Designing a nanobody against a cytochrome c oxidase subunit

Target, a cytochrome c oxidase subunit: MSEETPLRTVGFDARFPNQNQTKHCWQSYVDYHKCINAKGEDFEPCKVFFKTYSALCPVDWVEKWDGQREAGKFAGDLN

Starting nanobody: QVQLQESGGGLVQAGGSLRLSCAASGGFRIINAYGWFRQAPGKEREFVAASLSRGGSTYYADSVRGRFTISRDNAKNTVYLEMNSLKPEDTAVYYCAAAQITASSARNEKAYVFWGQGTQVTVSS

Co-folded model of the target and the binder:
Amino acid sequence: MSEETPLRTVGFDARFPNQNQTKHCWQSYVDYHKCINAKGEDFEPCKVFFKTYSALCPVDWVEKWDGQREAGKFAGDLN
Amino acid sequence: QVQLQESGGGLVQAGGSLRLSCAASGGFRIINAYGWFRQAPGKEREFVAASLSRGGSTYYADSVRGRFTISRDNAKNTVYLEMNSLKPEDTAVYYCAAAQITASSARNEKAYVFWGQGTQVTVSS
């Protein structure tokens, strides 16, 4: 059974009218970094996660999360 | 989605020069690495050059060091490969590739995610 994990808000947010795409963006971003941390940057199956999040996520979010990872302040579990 | 389009290939005499261009579109700001790879007829694709992120780090295959230069024009979202002192053995299809990778993977084609269609370079004797 999938656990519902609210990513941003409990109510409607007009900036993110498709809550499933927002969750899919976040999950793909986290899964990419978990995958390459475990398997390496040249592990072909990880690439699907990168391609997915590059298509779904706003670039500003990715830049923010990349910065948070570099600073050791990223909220997601990347292990 | 990140898309890459190469141009600038063609026929040139040995000793000549060409500049290849790779125009990036889509979500290219998520990319920290651009690479050039080439494949000659009947051979495996091989690394040529790479440029990583804002630090300006560049990498070259030994066979092209001193003759080829990779550079970027951020205003045009374009990566270049300047090829000088061309030799017949440089004849190949040249591919642009892009990824979010560390320096240790810069030469590793398997780490690159987005690829252009390729541009033919032919160097005559």

The site is mostly helical. It includes the target's aromatic Tyr32 and Phe50, basic Lys47 and Lys51, and acidic Asp60, Glu63, Asp66 and Glu70, plus a loop bearing Glu41 and Asp42. Residues are numbered sequentially along each chain, not by an antibody scheme.

All structures, and all verdicts on whether binding rises, falls or holds, come from computation rather than measurement. Every substitution is in the binder, and each mutant is built on the current lead, initially the starting nanobody.

1. Q: Gln100 in CDR3 makes a backbone hydrogen bond to target Tyr32, lies against Phe50 and hydrogen-bonds to Asp66. Is Gln100→Ile likely to strengthen binding? A: No, it probably weakens it greatly. No reliable complex emerges. A branched hydrocarbon may suit this partly polar spot poorly.

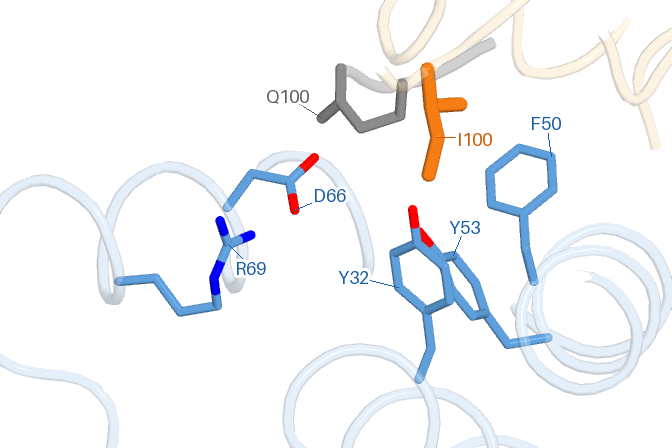
Gln100→Ile near target Tyr32, Phe50 and Asp66, with the old side chain gray, the new one orange and target residues blue. Dashes in these pictures mark polar contacts in a single prediction; some don't hold up in repeat predictions, and the text doesn't count them.

2. Q: In CDR3, Lys110 makes a backbone hydrogen bond to target Lys47, and Phe114 rests on target Phe50 and Lys51. Do Lys110→Thr and Phe114→Tyr make the binder less effective? A: Yes, far less by prediction. The binding position becomes uncertain, and either substitution could be responsible.

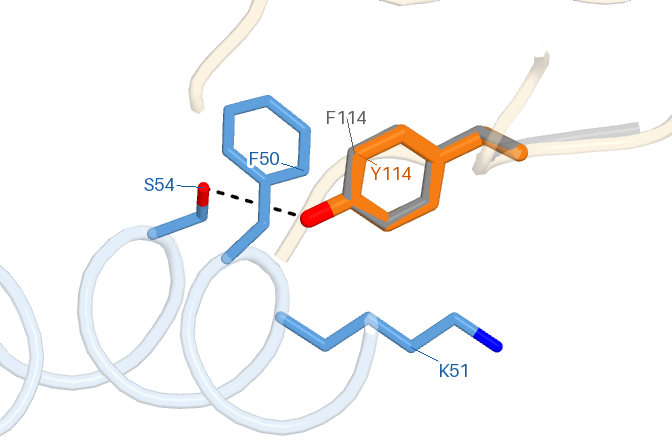
Phe114→Tyr beside target Phe50, Lys51 and Ser54.

3. Q: Phe114 contacts target Phe50 and Lys51. Does Phe114→Leu at least match the current lead? A: Yes, it is predicted to surpass it by far, and becomes the current lead. Leucine keeps only Phe50. Elsewhere, binder Arg54 gains a salt bridge to target Glu70, and Gln100 gains packing on Tyr32 but loses its Asp66 bond. Binder Ile30 and Ile31 ease off Phe50. The benefit may come from this resettling more than from leucine's own contact.

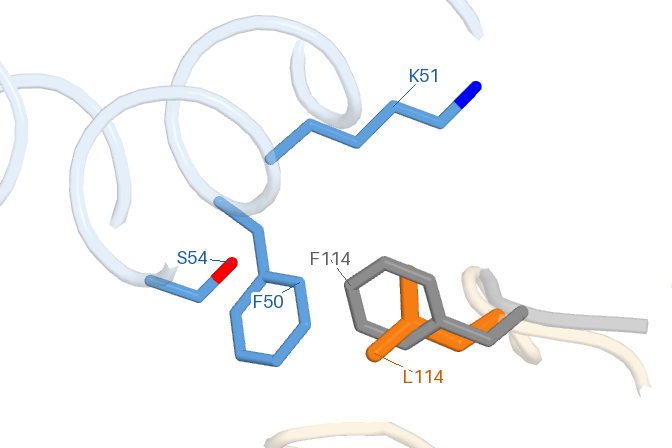
Phe114→Leu beside target Phe50, Lys51 and Ser54.

4. Q: Ser105 in CDR3 nestles against target Glu41 and hydrogen-bonds to it. Would Ser105→Arg compromise the binder's hold? A: Yes, probably severely. The model finds no dependable placement. Although its charge complements the acidic loop, arginine may be too long to replace serine's close contact.

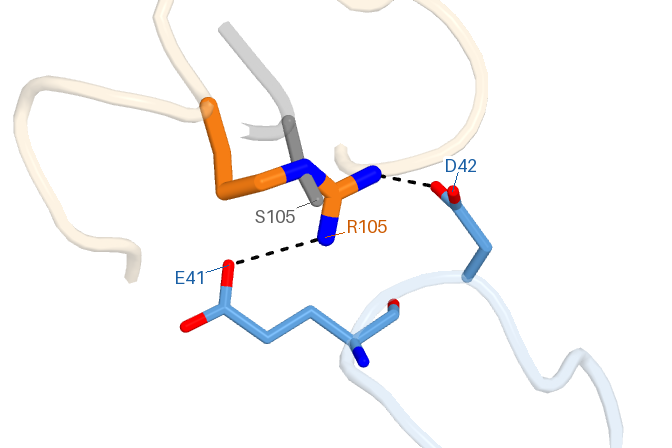
Ser105→Arg near target Glu41 and Asp42.

5. Q: Arg54 in CDR2 forms a salt bridge with target Glu70, while Ser105 bonds to Glu41. Is the mutant with Arg54→Gln and Ser105→Arg a stronger or weaker binder? A: Much weaker, by prediction, with no settled complex. Arg105 has this effect alone, so little can be learned about Gln54.

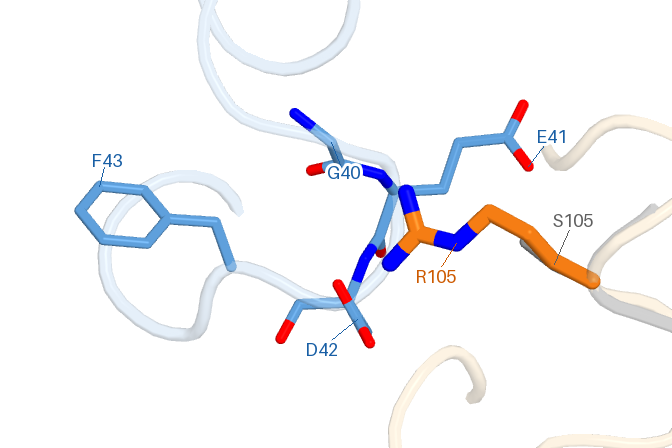
Ser105→Arg, overlaid on the current lead's pose, near target Glu41 and Asp42.

6. Q: Gly27 in CDR1 only grazes target Val59. Is Gly27→Trp likely to strengthen binding? A: No, it probably weakens it greatly. Tryptophan does pack against target Ser54 and Val59, so the contacts do not explain the loss. The loop may need glycine's flexibility.

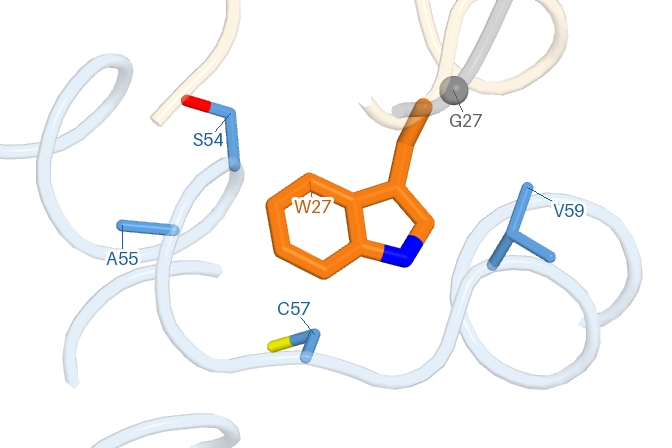
Gly27→Trp near target Ser54 and Val59.

7. Q: Gln100 contacts target Tyr32 and Phe50, and Ser105 bonds to Glu41. Do Gln100→Arg and Ser105→Asn make the binder less effective? A: Yes, far less in the model. Arg100 forms a salt bridge with target Asp66 but lets go of Tyr32. Asn105 keeps the Glu41 hydrogen bond without the packing. Binder Ile31 regains Phe50, while Arg54 loses Glu70. The new ion pair apparently cannot offset the losses, though neither substitution is isolated.

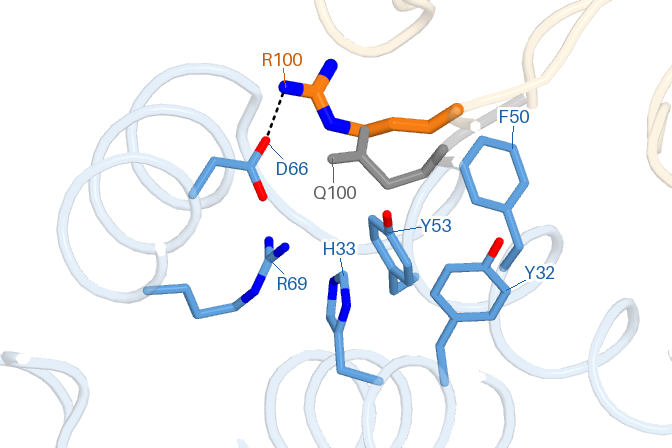
Gln100→Arg near target Tyr32, Phe50 and Asp66.

8. Q: Binder Arg54 lies against target Glu70 in a salt bridge. Does Arg54→Lys at least match the current lead? A: Yes, predicted binding is about equal, and the lead stays unchanged. Lysine keeps the packing without the bridge, suggesting that a long, positive side chain is enough here.

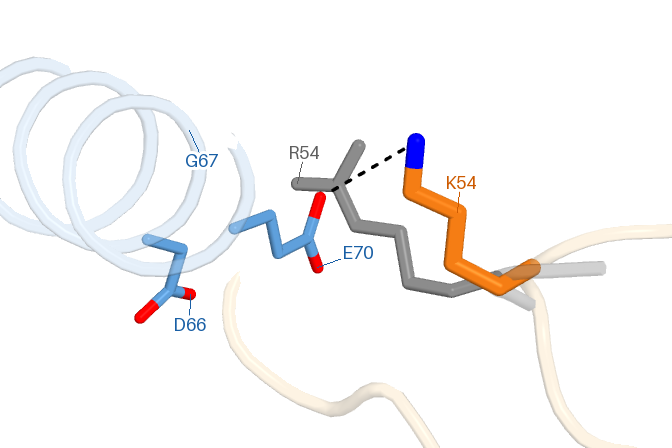
Arg54→Lys near target Asp66 and Glu70.

9. Q: Binder Arg54 pairs with target Glu70, and Ser105 with Glu41. Would Arg54→Gln with Ser105→Glu compromise the hold? A: Yes, probably severely. No convincing arrangement is found. Removing a positive charge and adding a negative one plausibly both disfavor these acidic patches, but their shares are unknown.

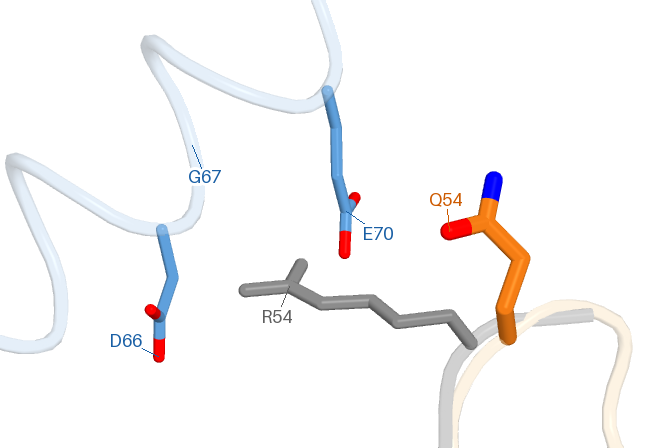
Arg54→Gln, overlaid on the current lead's pose, near target Asp66 and Glu70.

10. Q: Binder Arg54 meets target Glu70, and Gln100 meets Tyr32 and Phe50. Is the mutant with Arg54→Lys and Gln100→Asp stronger or weaker? A: It is predicted to be weaker. Asp100 keeps glutamine's contacts and adds a hydrogen bond to target Tyr53, but sits near the like-charged Asp66. Binder Arg29 also loses target Glu63, and Ile30 loses target Ser54. Since Lys54 alone is neutral, repulsion at Asp100 is the likelier cause.

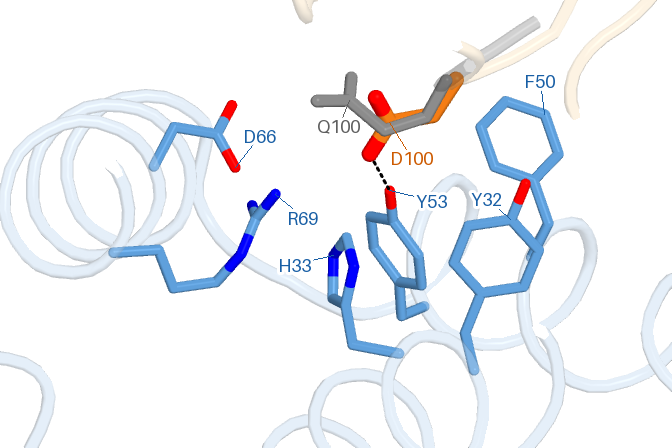
Gln100→Asp near target Tyr32, Phe50, Tyr53 and Asp66.

11. Q: Ile101 in CDR3 leans on target Glu41. Is Ile101→Val likely to strengthen binding? A: No, it probably weakens it. Valine still touches Glu41, but with one carbon fewer it may cover that side chain less well.

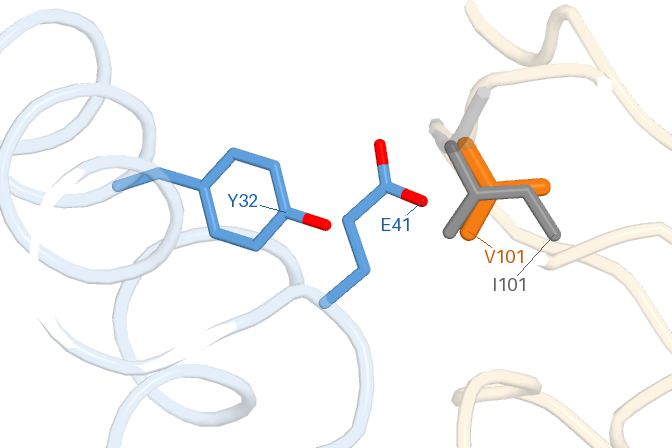
Ile101→Val near target Tyr32 and Glu41.

12. Q: Binder Arg54 bridges to target Glu70, and Asn108 in CDR3 hydrogen-bonds to Asp42. Do Arg54→Ile and Asn108→Gln make the binder less effective? A: Yes, much less by prediction, leaving the complex ill-defined. Isoleucine has no charge to offer Glu70, and the longer amide may overshoot Asp42. Either could account for the drop.

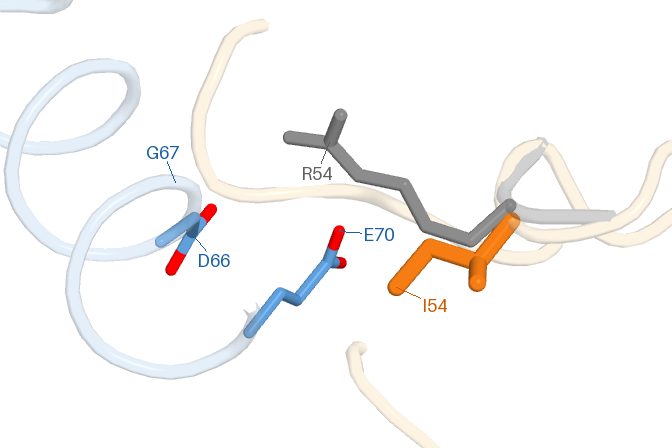
Arg54→Ile, overlaid on the current lead's pose, near target Asp66 and Glu70.

13. Q: Gly26 in CDR1 has no lasting target contact, whereas Thr102 in CDR3 grips Glu41 through packing and both backbone and side-chain hydrogen bonds. Does Gly26→Asp with Thr102→Ile at least match the current lead? A: No, it is predicted to fall far short, with no trustworthy pose. Losing the threonine hydroxyl is a plausible cause, though Asp26 may contribute.

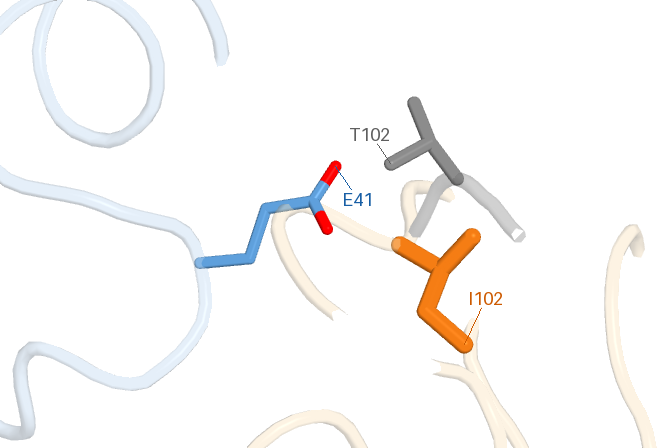
Thr102→Ile, overlaid on the current lead's pose, beside target Glu41.

14. Q: Ser104 in CDR3 just brushes target Glu41. Would Ser104→Thr compromise the hold? A: Unlikely; it probably stays about the same, and the lead is retained. Threonine's contact is equally faint, so the extra methyl seems to matter little.

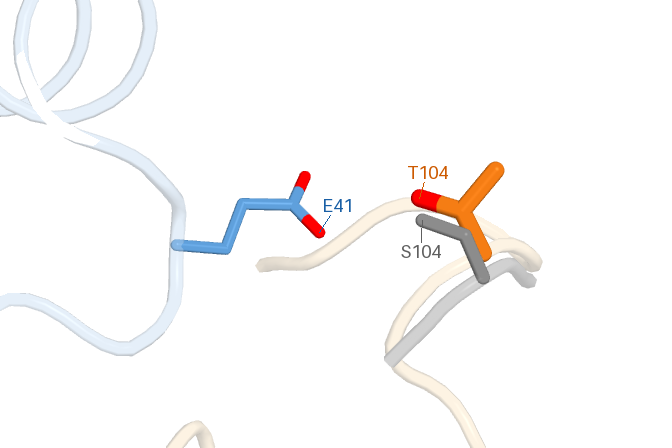
Ser104→Thr beside target Glu41.

15. Q: Ile101 presses against target Glu41. Is the Ile101→Ser mutant stronger or weaker? A: Far weaker, by prediction, and it cannot be placed reliably. Together with the milder loss for valine, this suggests that the position needs nonpolar bulk.

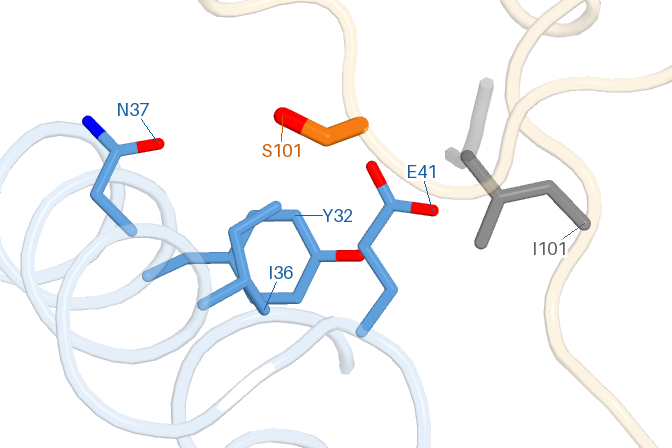
Ile101→Ser near target Tyr32, Ile36 and Glu41.

16. Q: Gln100 sits against target Tyr32 and Phe50, with a backbone bond to Tyr32. Is Gln100→Glu likely to strengthen binding? A: No, it probably weakens it greatly. No clear binding mode remains. Glutamate has nearly glutamine's shape, which points to its charge, presumably repelled by target Asp66.

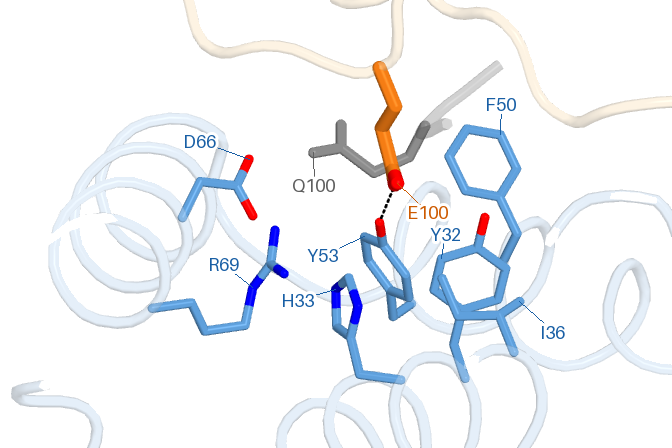
Gln100→Glu near target Tyr32, Phe50 and Asp66.

17. Q: Tyr34 in CDR1 makes no consistent contact with the target. Does Tyr34→Val make the binder less effective? A: No, it is predicted to be more effective, and becomes the current lead. Valine makes no steady contact either, so the interface offers no explanation. An indirect effect on loop shape is possible.

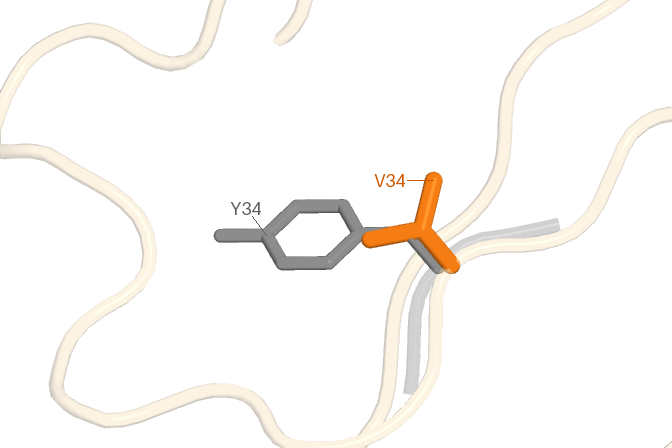
Tyr34→Val, with no target residue near enough to draw.

18. Q: Ile31 in CDR1 skims target Phe50, and Leu114 packs against it. Does Ile31→Ala with Leu114→Phe at least match the current lead? A: Yes, it is predicted to surpass it, and takes over as the current lead. Ala31 remains marginal, while the restored Phe114 spans target Phe50, Lys51 and Ser54. Leucine outperforms phenylalanine in mutant 3, so the preference may depend on binder positions 31 and 34. Neither substitution can take sole credit.

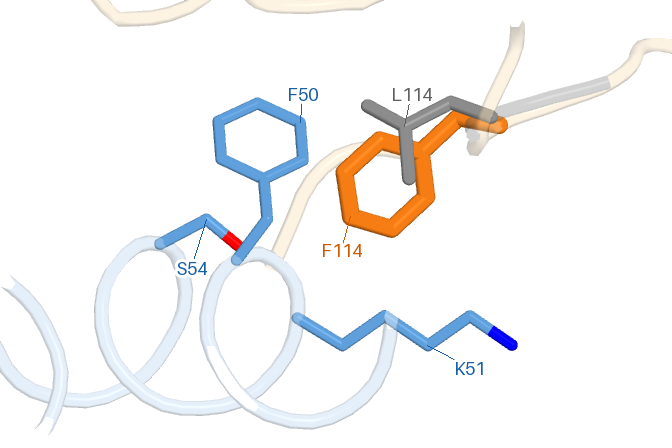
Leu114→Phe beside target Phe50, Lys51 and Ser54.

19. Q: Ala31 scarcely reaches target Phe50. Would Ala31→Trp compromise the hold? A: Yes, probably severely. Tryptophan finds no steady target contact. Its bulk may disturb the neighboring loops, though the contacts do not settle this.

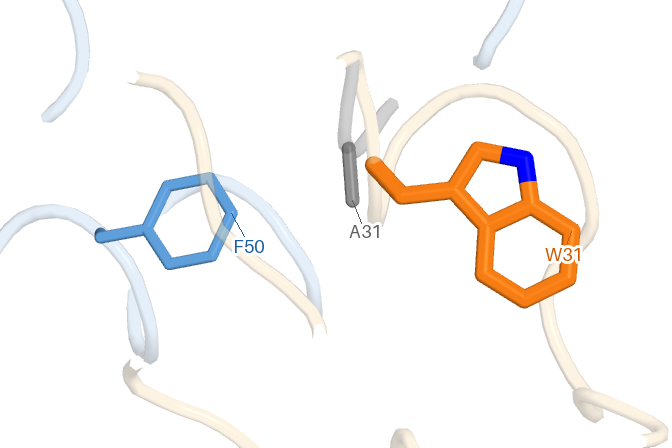
Ala31→Trp near target Phe50.

The best design overall is mutant 18, with a confidently modelled interface and much stronger predicted binding than the start. It carries Ile31→Ala and Tyr34→Val, with position 114 back at phenylalanine.

Final nanobody: QVQLQESGGGLVQAGGSLRLSCAASGGFRIANAVGWFRQAPGKEREFVAASLSRGGSTYYADSVRGRFTISRDNAKNTVYLEMNSLKPEDTAVYYCAAAQITASSARNEKAYVFWGQGTQVTVSS

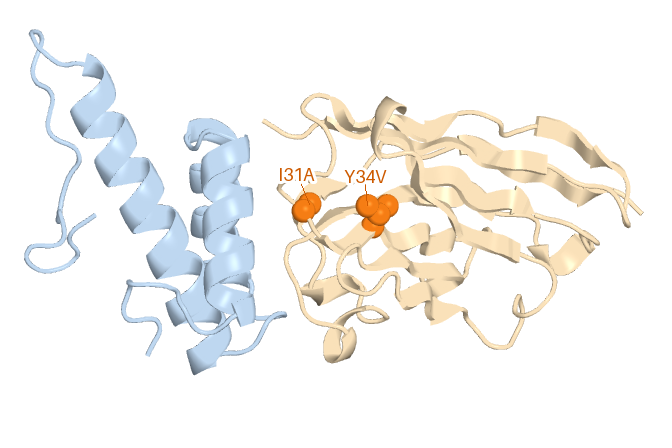
The whole final complex, with the target pale blue, the binder pale orange and side chains that differ from the start as orange spheres.

What does this target want? The predictions favor a CDR3 that surrounds target Glu41 and Asp42 with nonpolar bulk at Ile101 and compact hydrogen-bonding side chains at Thr102, Ser105 and Asn108, although 102 and 108 are changed only in pairs. They favor neutral, polar Gln100 against target Tyr32 and Phe50, and hydrophobic Val113 and Phe114 over Phe50 and Lys51, with leucine at 114 suiting one background. Backbone bonds from binder Lys110 and Tyr112 to target Lys47 support this region.

Outside CDR3, the modelled interface pairs binder Arg29 with target Asp60 and Glu63, and sets Ile30 against target Ser54, Val59 and Val62. Arginine or lysine serves at binder position 54, opposite Glu70. The best design has small residues at binder positions 31 and 34, which have little or no direct contact.

The predictions argue against acids or isoleucine at binder position 100, smaller residues at 101, arginine at 105 and tryptophan at 27 or 31. An added contact or a complementary charge does not by itself improve predicted binding.